Biochemist: How does a minibinder grip a helix whose greasy middle is flanked by acidic side chains at one end and basic ones at the other? That is the problem posed by this IDEAL domain-containing protein from Bacillaceae.

The target is: MNKPFPFYSEQTNQSFLQADMTKEERDAQLVVDKSILLFQKNRLMKLIDQSLENRNQKEFEQLTAQYNQLLQQYLHVANL

The starting binder is: MSEEEEEEELLEEIIAVVLPAAGALKKFKKRAKKRGRGSSDKALRRIMNRFMRPLREVTDEGIEVVEAIFDAILQ

Folding the sequences together gives this model.
Amino acid sequence: MNKPFPFYSEQTNQSFLQADMTKEERDAQLVVDKSILLFQKNRLMKLIDQSLENRNQKEFEQLTAQYNQLLQQYLHVANL
Amino acid sequence: MSEEEEEEELLEEIIAVVLPAAGALKKFKKRAKKRGRGSSDKALRRIMNRFMRPLREVTDEGIEVVEAIFDAILQ
């Protein structure tokens, strides 16, 4: 673990530059991140359902681990 | 389900999430334009690339459709 959980913005030190610019960029990034989460979440849920239909337990366990990892990566938008 | 039907279903799912993302980028572009900021094009491209990256991992053929949607909406 050489890298801590990254803050969502690489430019957190930029808050002193342009508050309006940063706010609008943050708002757009949050919507985009929410869309990525929803797409990947729905796709994983479908693949998980397919693994259950196929009775493939190894695939099921791999997909649910990916699902949980996805939710952790996108915690910053999960409640929006 | 045939391979063609699976690709069409995936494309439909991609379009369903692309539209809200494109709308958010259109809002961002519109608000940045009111301030006359040329650097907003850099930020727009960065946010769009962040969105496109996971899509490219699941489809190559659908990316052209998604880029066409962004071009149409972000005119």
């Amino acid at each position: 673990m050489n890298k801590p959980f990254p803050f969502y913005s690489e430019q957190t030190n930029q808050s002193f530059l342009q508050a309006d610019m940063t706010k609008e960029e943050r708002d757009a990034q949050l919507v985009v991140d929410k869309s990525i989460l929803l797409f990947q979440k729905n796709r994983l849920m479908k693949l998980i359902d397919q693994s259950l239909e196929n009775r493939n337990q190894k695939e099921f366990e791999q997909l649910t681990a990916q699902y949980n990892q996805l939710l952790q990566q996108y915690l910053h938008v999960a409640n929006l | 389900m045939s391979e063609e039907e699976e690709e069409e279903e995936l494309l439909e799912e991609i379009i369903a999430v692309v539209l809200p993302a494109a709308g958010a980028l259109k809002k961002f572009k519109k608000r940045a334009k009111k301030r006359g900021r040329g650097s907003s094009d850099k930020a727009l491209r960065r946010i769009m690339n962040r969105f496109m990256r996971p899509l490219r991992e699941v489809t190559d053929e659908g990316i052209e459709v998604v880029e066409a949607i962004f071009d149409a909406i972000l005119q």

Structural biologist: All the structures and binding effects here are computed predictions, not measurements. Two binder helices lie against the target's hydrophobic Val31, Val32, Ile36 and Phe39. Binder arginines meet the target's Glu24, Glu25 and Asp33, while binder glutamates meet its Lys46.

Biochemist: If we introduce Glu9Tyr in the binder's first helix, with Arg46Asn and Phe51Tyr in its second, should we expect improvement?

Structural biologist: No, expect a large decline. Originally, Glu9 and Arg46 form salt bridges with the target's Lys46 and Glu25, and Phe51 rests on its Val32. The variant cannot be placed reliably, but removing both charges and bringing a hydroxyl to a greasy surface could all hurt.

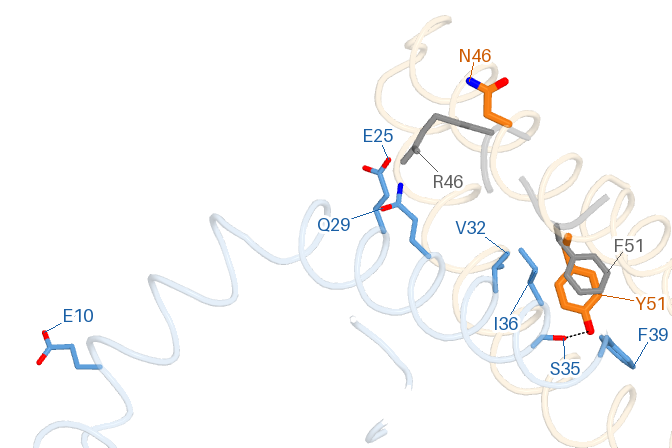
Phe51Tyr and Arg46Asn near target Glu25, Val32 and Ser35, with old side chains gray, new ones orange and target residues blue. Throughout, dashed lines are the polar contacts of just the one model drawn; only those that persist from model to model count as bonds in the text.

Biochemist: Is Arg31Ala, in the first helix, predicted to strengthen or weaken binding?

Structural biologist: It is predicted to strengthen it, making this the best design so far. Alanine still touches target Glu24, with which the arginine had no salt bridge. The shorter side chain may let the helices settle differently: binder Val17 gains a backbone hydrogen bond to target Ser35, and binder Ala24 and Phe51 reach target Ala28 and Ser35. In exchange, binder Leu25 and Phe28 leave target Val32 and Ala28.

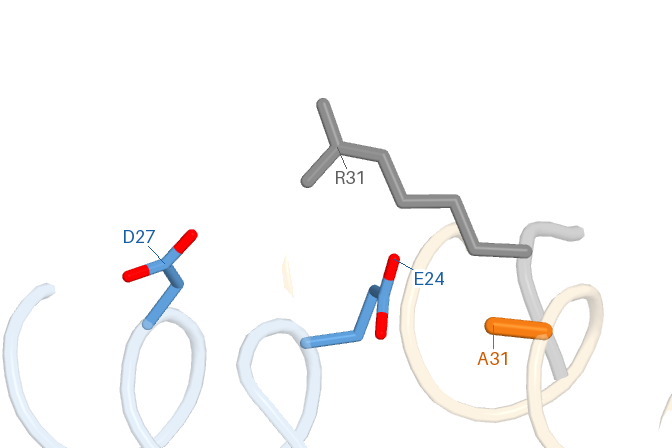
Arg31Ala beside target Glu24 and Asp27.

Biochemist: If we add Val58Leu, in the loop after the second helix, does the binder hold on any differently?

Structural biologist: Yes, its predicted hold weakens, so valine stays. Leucine keeps the contact with target Phe39 and also reaches Phe5, but binder Phe51 loses target Ser35. Extra bulk here may disturb the fit elsewhere.

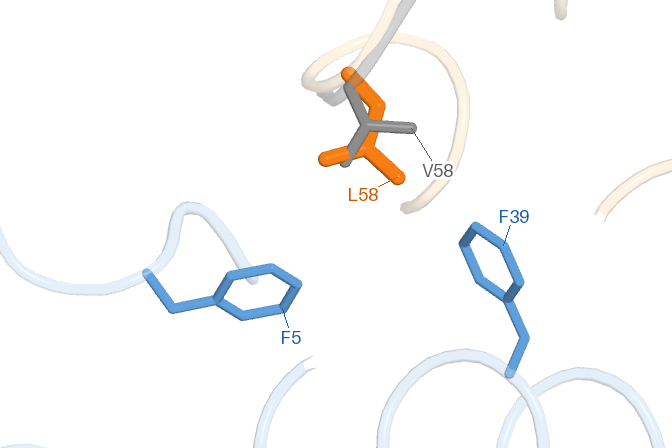
Val58Leu near target Phe5 and Phe39, with the old binder laid onto the new pose.

Biochemist: Does first-helix Pro20Met with second-helix Pro54Glu gain or lose affinity against the best design so far?

Structural biologist: It loses predicted affinity. Pro20 only grazes target Val31, whereas Pro54 sits against target Ile36 and Gln40. A long, charged glutamate may suit that spot poorly, but with paired mutations and no dependable pose, the cause remains open.

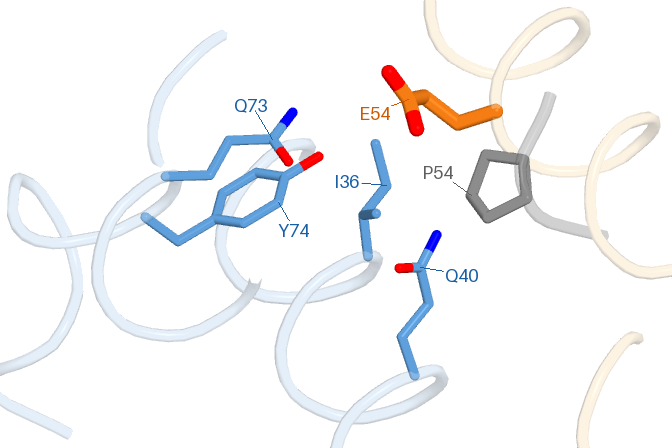
Pro54Glu with target Ile36, Gln40, Gln73 and Tyr74.

Biochemist: Is binding better after Phe28Gln and Leu55Phe, one in each helix?

Structural biologist: No, it is predicted to be far worse. Phe28 lies along target Glu24 and Glu25, and Leu55 against target Phe39. No trustworthy arrangement emerges afterward, so I can only suspect lost ring packing at one end or crowding at the other.

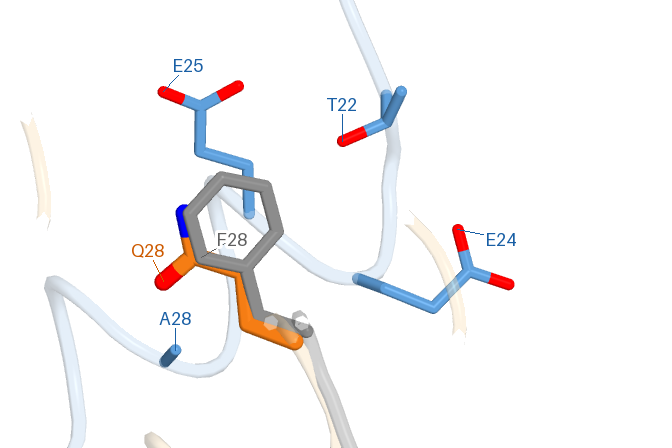
Phe28Gln among target Thr22, Glu24, Glu25 and Ala28.

Biochemist: Should we expect Leu55Trp alone to improve the binder?

Structural biologist: No, expect a steep decline. Leucine's contact with target Phe39 gives way to an uncertain pose. Both designs with an aromatic residue here fare badly, suggesting there is too little room for a ring.

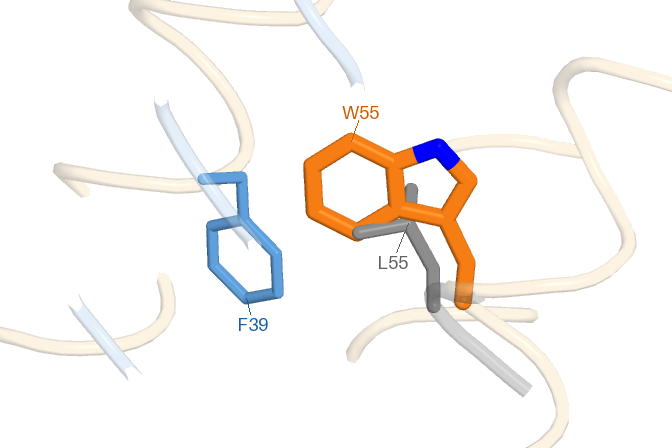
Leu55Trp beside target Phe39.

Biochemist: Is Leu55Ile predicted to strengthen or weaken binding?

Structural biologist: The prediction is stronger binding, so it joins Arg31Ala. Isoleucine still meets target Phe39, and binder Glu13 gains a salt bridge to target Arg43. It has leucine's size but branches nearer the backbone, a shape that may fit better.

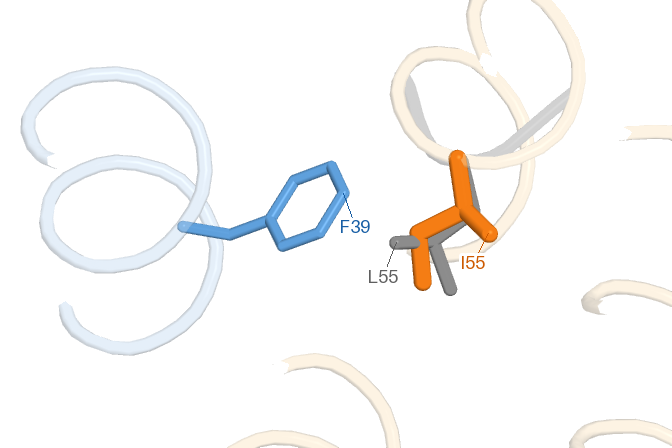
Leu55Ile beside target Phe39, with the old binder laid onto the new pose.

Biochemist: If we swap Glu9Asn, Ile14Val and Lys27Leu into the first helix, does the hold change?

Structural biologist: Yes, the modelled hold is much weaker. Position 9 loses its salt bridge to target Lys46, and position 27 its faint touch on target Glu24. Val14 still meets target Phe39, while target Ala28 passes from binder Ala24 to Phe28. The lost charge pair and the smaller side chain at 14 are both plausible causes.

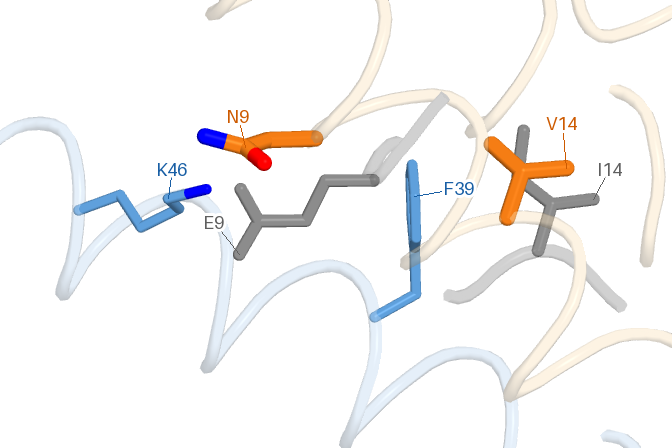
Ile14Val and Glu9Asn with target Phe39 and Lys46.

Biochemist: Do Leu10Gln, Pro54Gly and Glu57Asp together gain or lose affinity?

Structural biologist: They gain predicted affinity, and all three carry forward. In the first helix, Gln10 keeps leucine's contact with target Phe39 but not Arg43. Gly54 trades proline's packing for a backbone hydrogen bond to target Gln40. In the loop, where Glu57 had no stable partner, the shorter Asp57 forms a salt bridge with target Arg43, which binder Glu13 releases.

Farther along, binder Ala21 meets target Val32, and binder Arg46 and Arg50 engage target Gln29. Better polar pairing may explain the gain, though no single mutation can claim it.

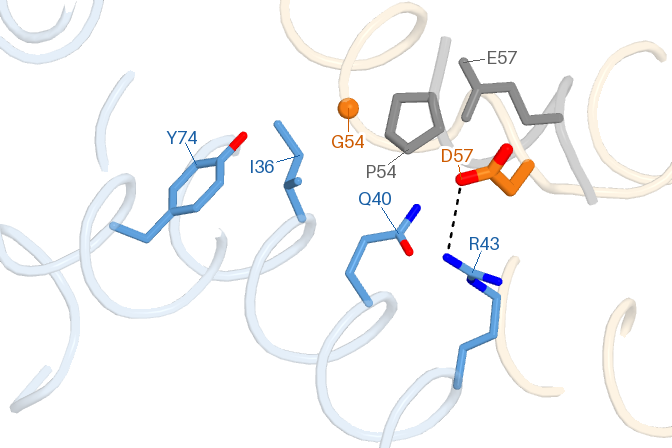
Pro54Gly and Glu57Asp near target Ile36, Gln40 and Arg43.

Biochemist: Is binding better after Ile14Ala, or not?

Structural biologist: It is predicted to be worse. Alanine still touches target Phe39, but binder Val17 loses its hydrogen bond to target Ser35. Isoleucine's larger hydrophobic surface probably helps seat the first helix.

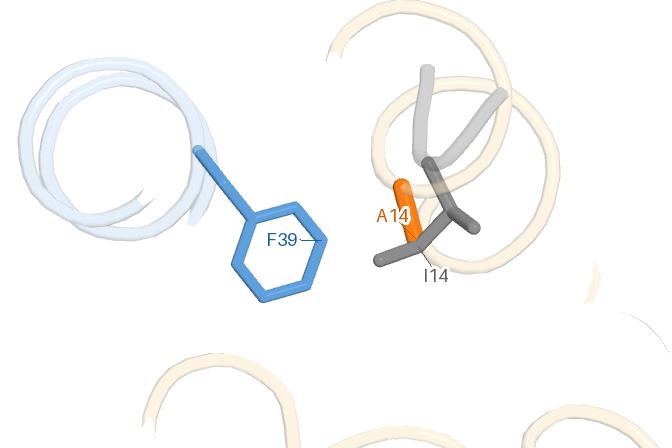
Ile14Ala beside target Phe39.

Biochemist: If we introduce Phe28Tyr, should we expect improvement?

Structural biologist: No, expect no meaningful change, so phenylalanine stays. Either ring lies against target Glu24 and Glu25, and the added hydroxyl appears tolerated in these polar surroundings.

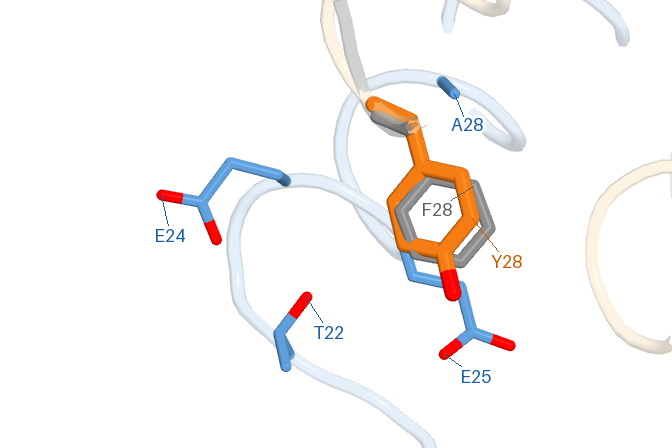
Phe28Tyr among target Thr22, Glu24, Glu25 and Ala28.

Biochemist: Would Ile14Leu with Gly54Ala strengthen or weaken binding?

Structural biologist: Neither; predicted binding stays about the same, and the pair is not kept. Leucine preserves the contact with target Phe39. Alanine retains the backbone bond to target Gln40 and adds contact with Ile36. That may be offset as binder Arg46 loses its hydrogen bond to target Gln29 and binder Asp57 packs less closely against target Arg43.

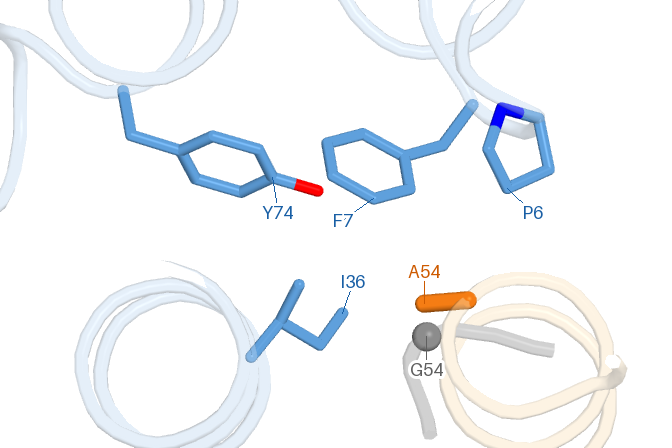
Gly54Ala with target Pro6, Phe7, Ile36 and Tyr74.

Biochemist: With Ala21Tyr in the first helix, plus Ala43Lys and Arg50Val in the second, does the binder hold on differently?

Structural biologist: Yes, it is expected to hold far less well. Beforehand, Ala21 sits against target Val32, Ala43 skims target Glu25, and Arg50 touches target Gln29 while pairing with Asp33. The variant has no reliable placement. Tyrosine may crowd the interface, and valine cannot replace the salt bridge.

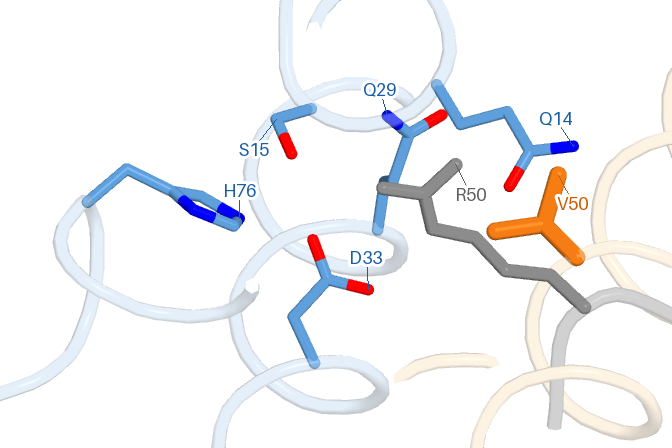
Arg50Val near target Gln29 and Asp33, with the variant laid onto the earlier design's pose.

Biochemist: Does the second-helix combination of Ala43Phe, Ile47Asn and Arg50Tyr gain or lose affinity?

Structural biologist: It loses predicted affinity. Phe43 meets target Glu25 and Ala28. Tyr50 spreads across the target from Asn13 through Phe16 to Val32 and Ile36, replacing the salt bridge with hydrogen bonds to Asp33 and Tyr74. However, position 47 gives up packing against target Ala28, Gln29 and Val32 for a hydrogen bond to Gln29, and binder Arg46 loses its bonds to target Glu25 and Gln29. The new contacts apparently cannot repay those losses.

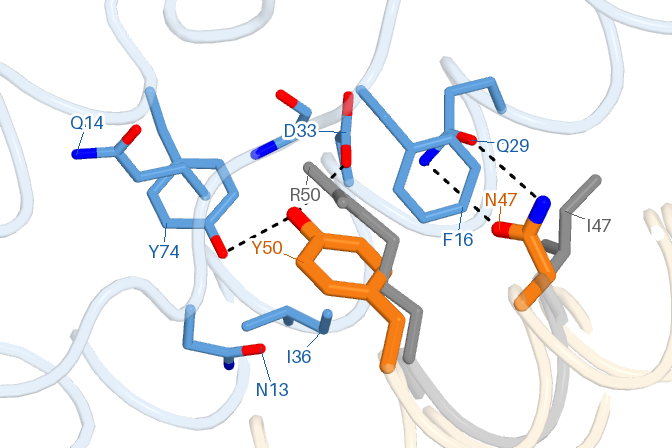
Arg50Tyr and Ile47Asn with target Phe16, Gln29, Asp33, Ile36 and Tyr74.

Biochemist: Is binding better after Glu9Asn, Arg50Thr and Val58Phe?

Structural biologist: No, computed binding is worse. Asn9 loses target Lys46, and the short Thr50 only brushes target Gln29, Asp33 and Ile36. Phe58 meets target Phe39 as valine does, and binder Arg35 reaches target Asp20. The missing salt bridges may be responsible, as may the bulk at 58.

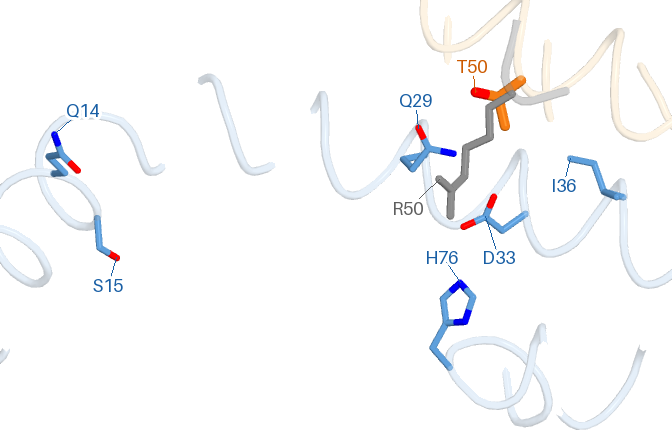
Arg50Thr near target Gln29, Asp33 and Ile36.

Biochemist: Should we expect improvement from Ile47Asn by itself?

Structural biologist: No, expect a large decline. Isoleucine's packing against target Ala28, Gln29 and Val32 shrinks to a glancing contact with Gln29, which also loses its hydrogen bond from binder Arg46. A polar amide seems a poor cover for this patch. The milder decline alongside Ala43Phe and Arg50Tyr suggests that those mutations together partly compensate.

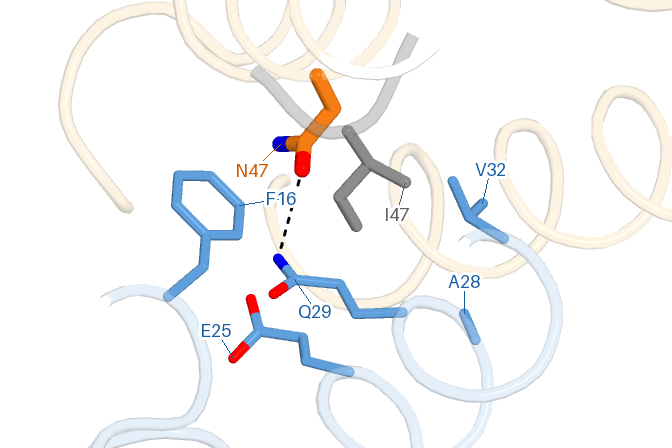
Ile47Asn among target Ala28, Gln29 and Val32.

Biochemist: Are the loop mutations Arg37Asn and Val58Thr predicted to strengthen or weaken binding?

Structural biologist: They are predicted to strengthen it, and both are kept. Position 37 has no lasting target contact before or after. Threonine keeps valine's branched shape and its contact with target Phe39, while binder Arg50 stops touching target Gln29. These contacts neither explain the gain nor show which mutation supplies it.

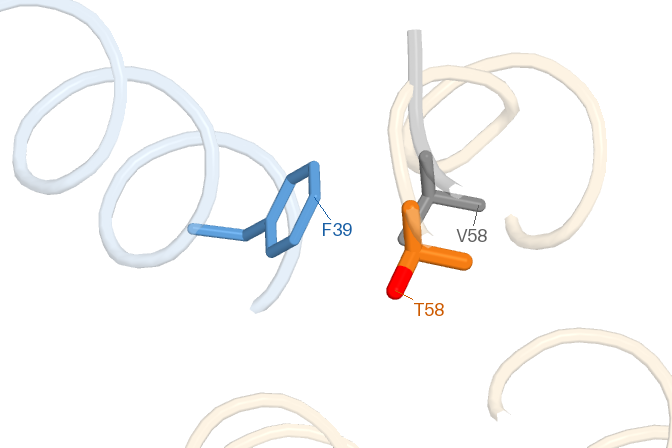
Val58Thr beside target Phe39.

Biochemist: Which design is best overall?

Structural biologist: That one, with a confidently modelled interface and far better predicted binding than the start. It carries Leu10Gln, Arg31Ala, Arg37Asn, Pro54Gly, Leu55Ile, Glu57Asp and Val58Thr.

Its sequence is: MSEEEEEEEQLEEIIAVVLPAAGALKKFKKAAKKRGNGSSDKALRRIMNRFMRGIRDTTDEGIEVVEAIFDAILQ

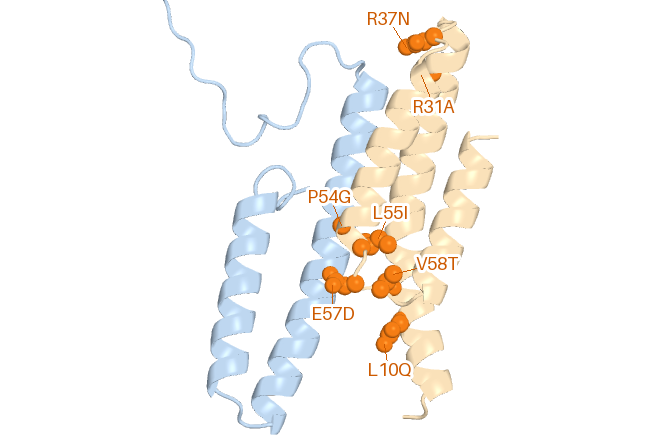
The whole final complex, with the target pale blue, the binder pale orange and side chains that differ from the start as orange spheres.

Biochemist: So what does this target want from a binder?

Structural biologist: The predictions favor a closely fitted hydrophobic center. Around target Phe39, that means binder isoleucine at 55, isoleucine or perhaps leucine at 14, and a compact residue such as threonine at 58. Binder Ala21, Ile47 and Phe51 cover target Val32, while Val17 and a small residue at 54 offer backbone hydrogen bonds to target Ser35 and Gln40. Beside target Glu24, alanine is favored over arginine at 31, and phenylalanine or tyrosine serves at 28.

Around that center, the favored designs match charges: binder Arg35, Arg46 and Arg50 face target Glu24, Glu25 and Asp33, and binder Glu13 and Asp57 face target Lys46 and Arg43.

The predictions argue against aromatic rings at 55, extra bulk at 58, alanine at 14 and asparagine at 47. Removing the charges at 9, 46 or 50 also looks risky, although that evidence comes only from combined mutations.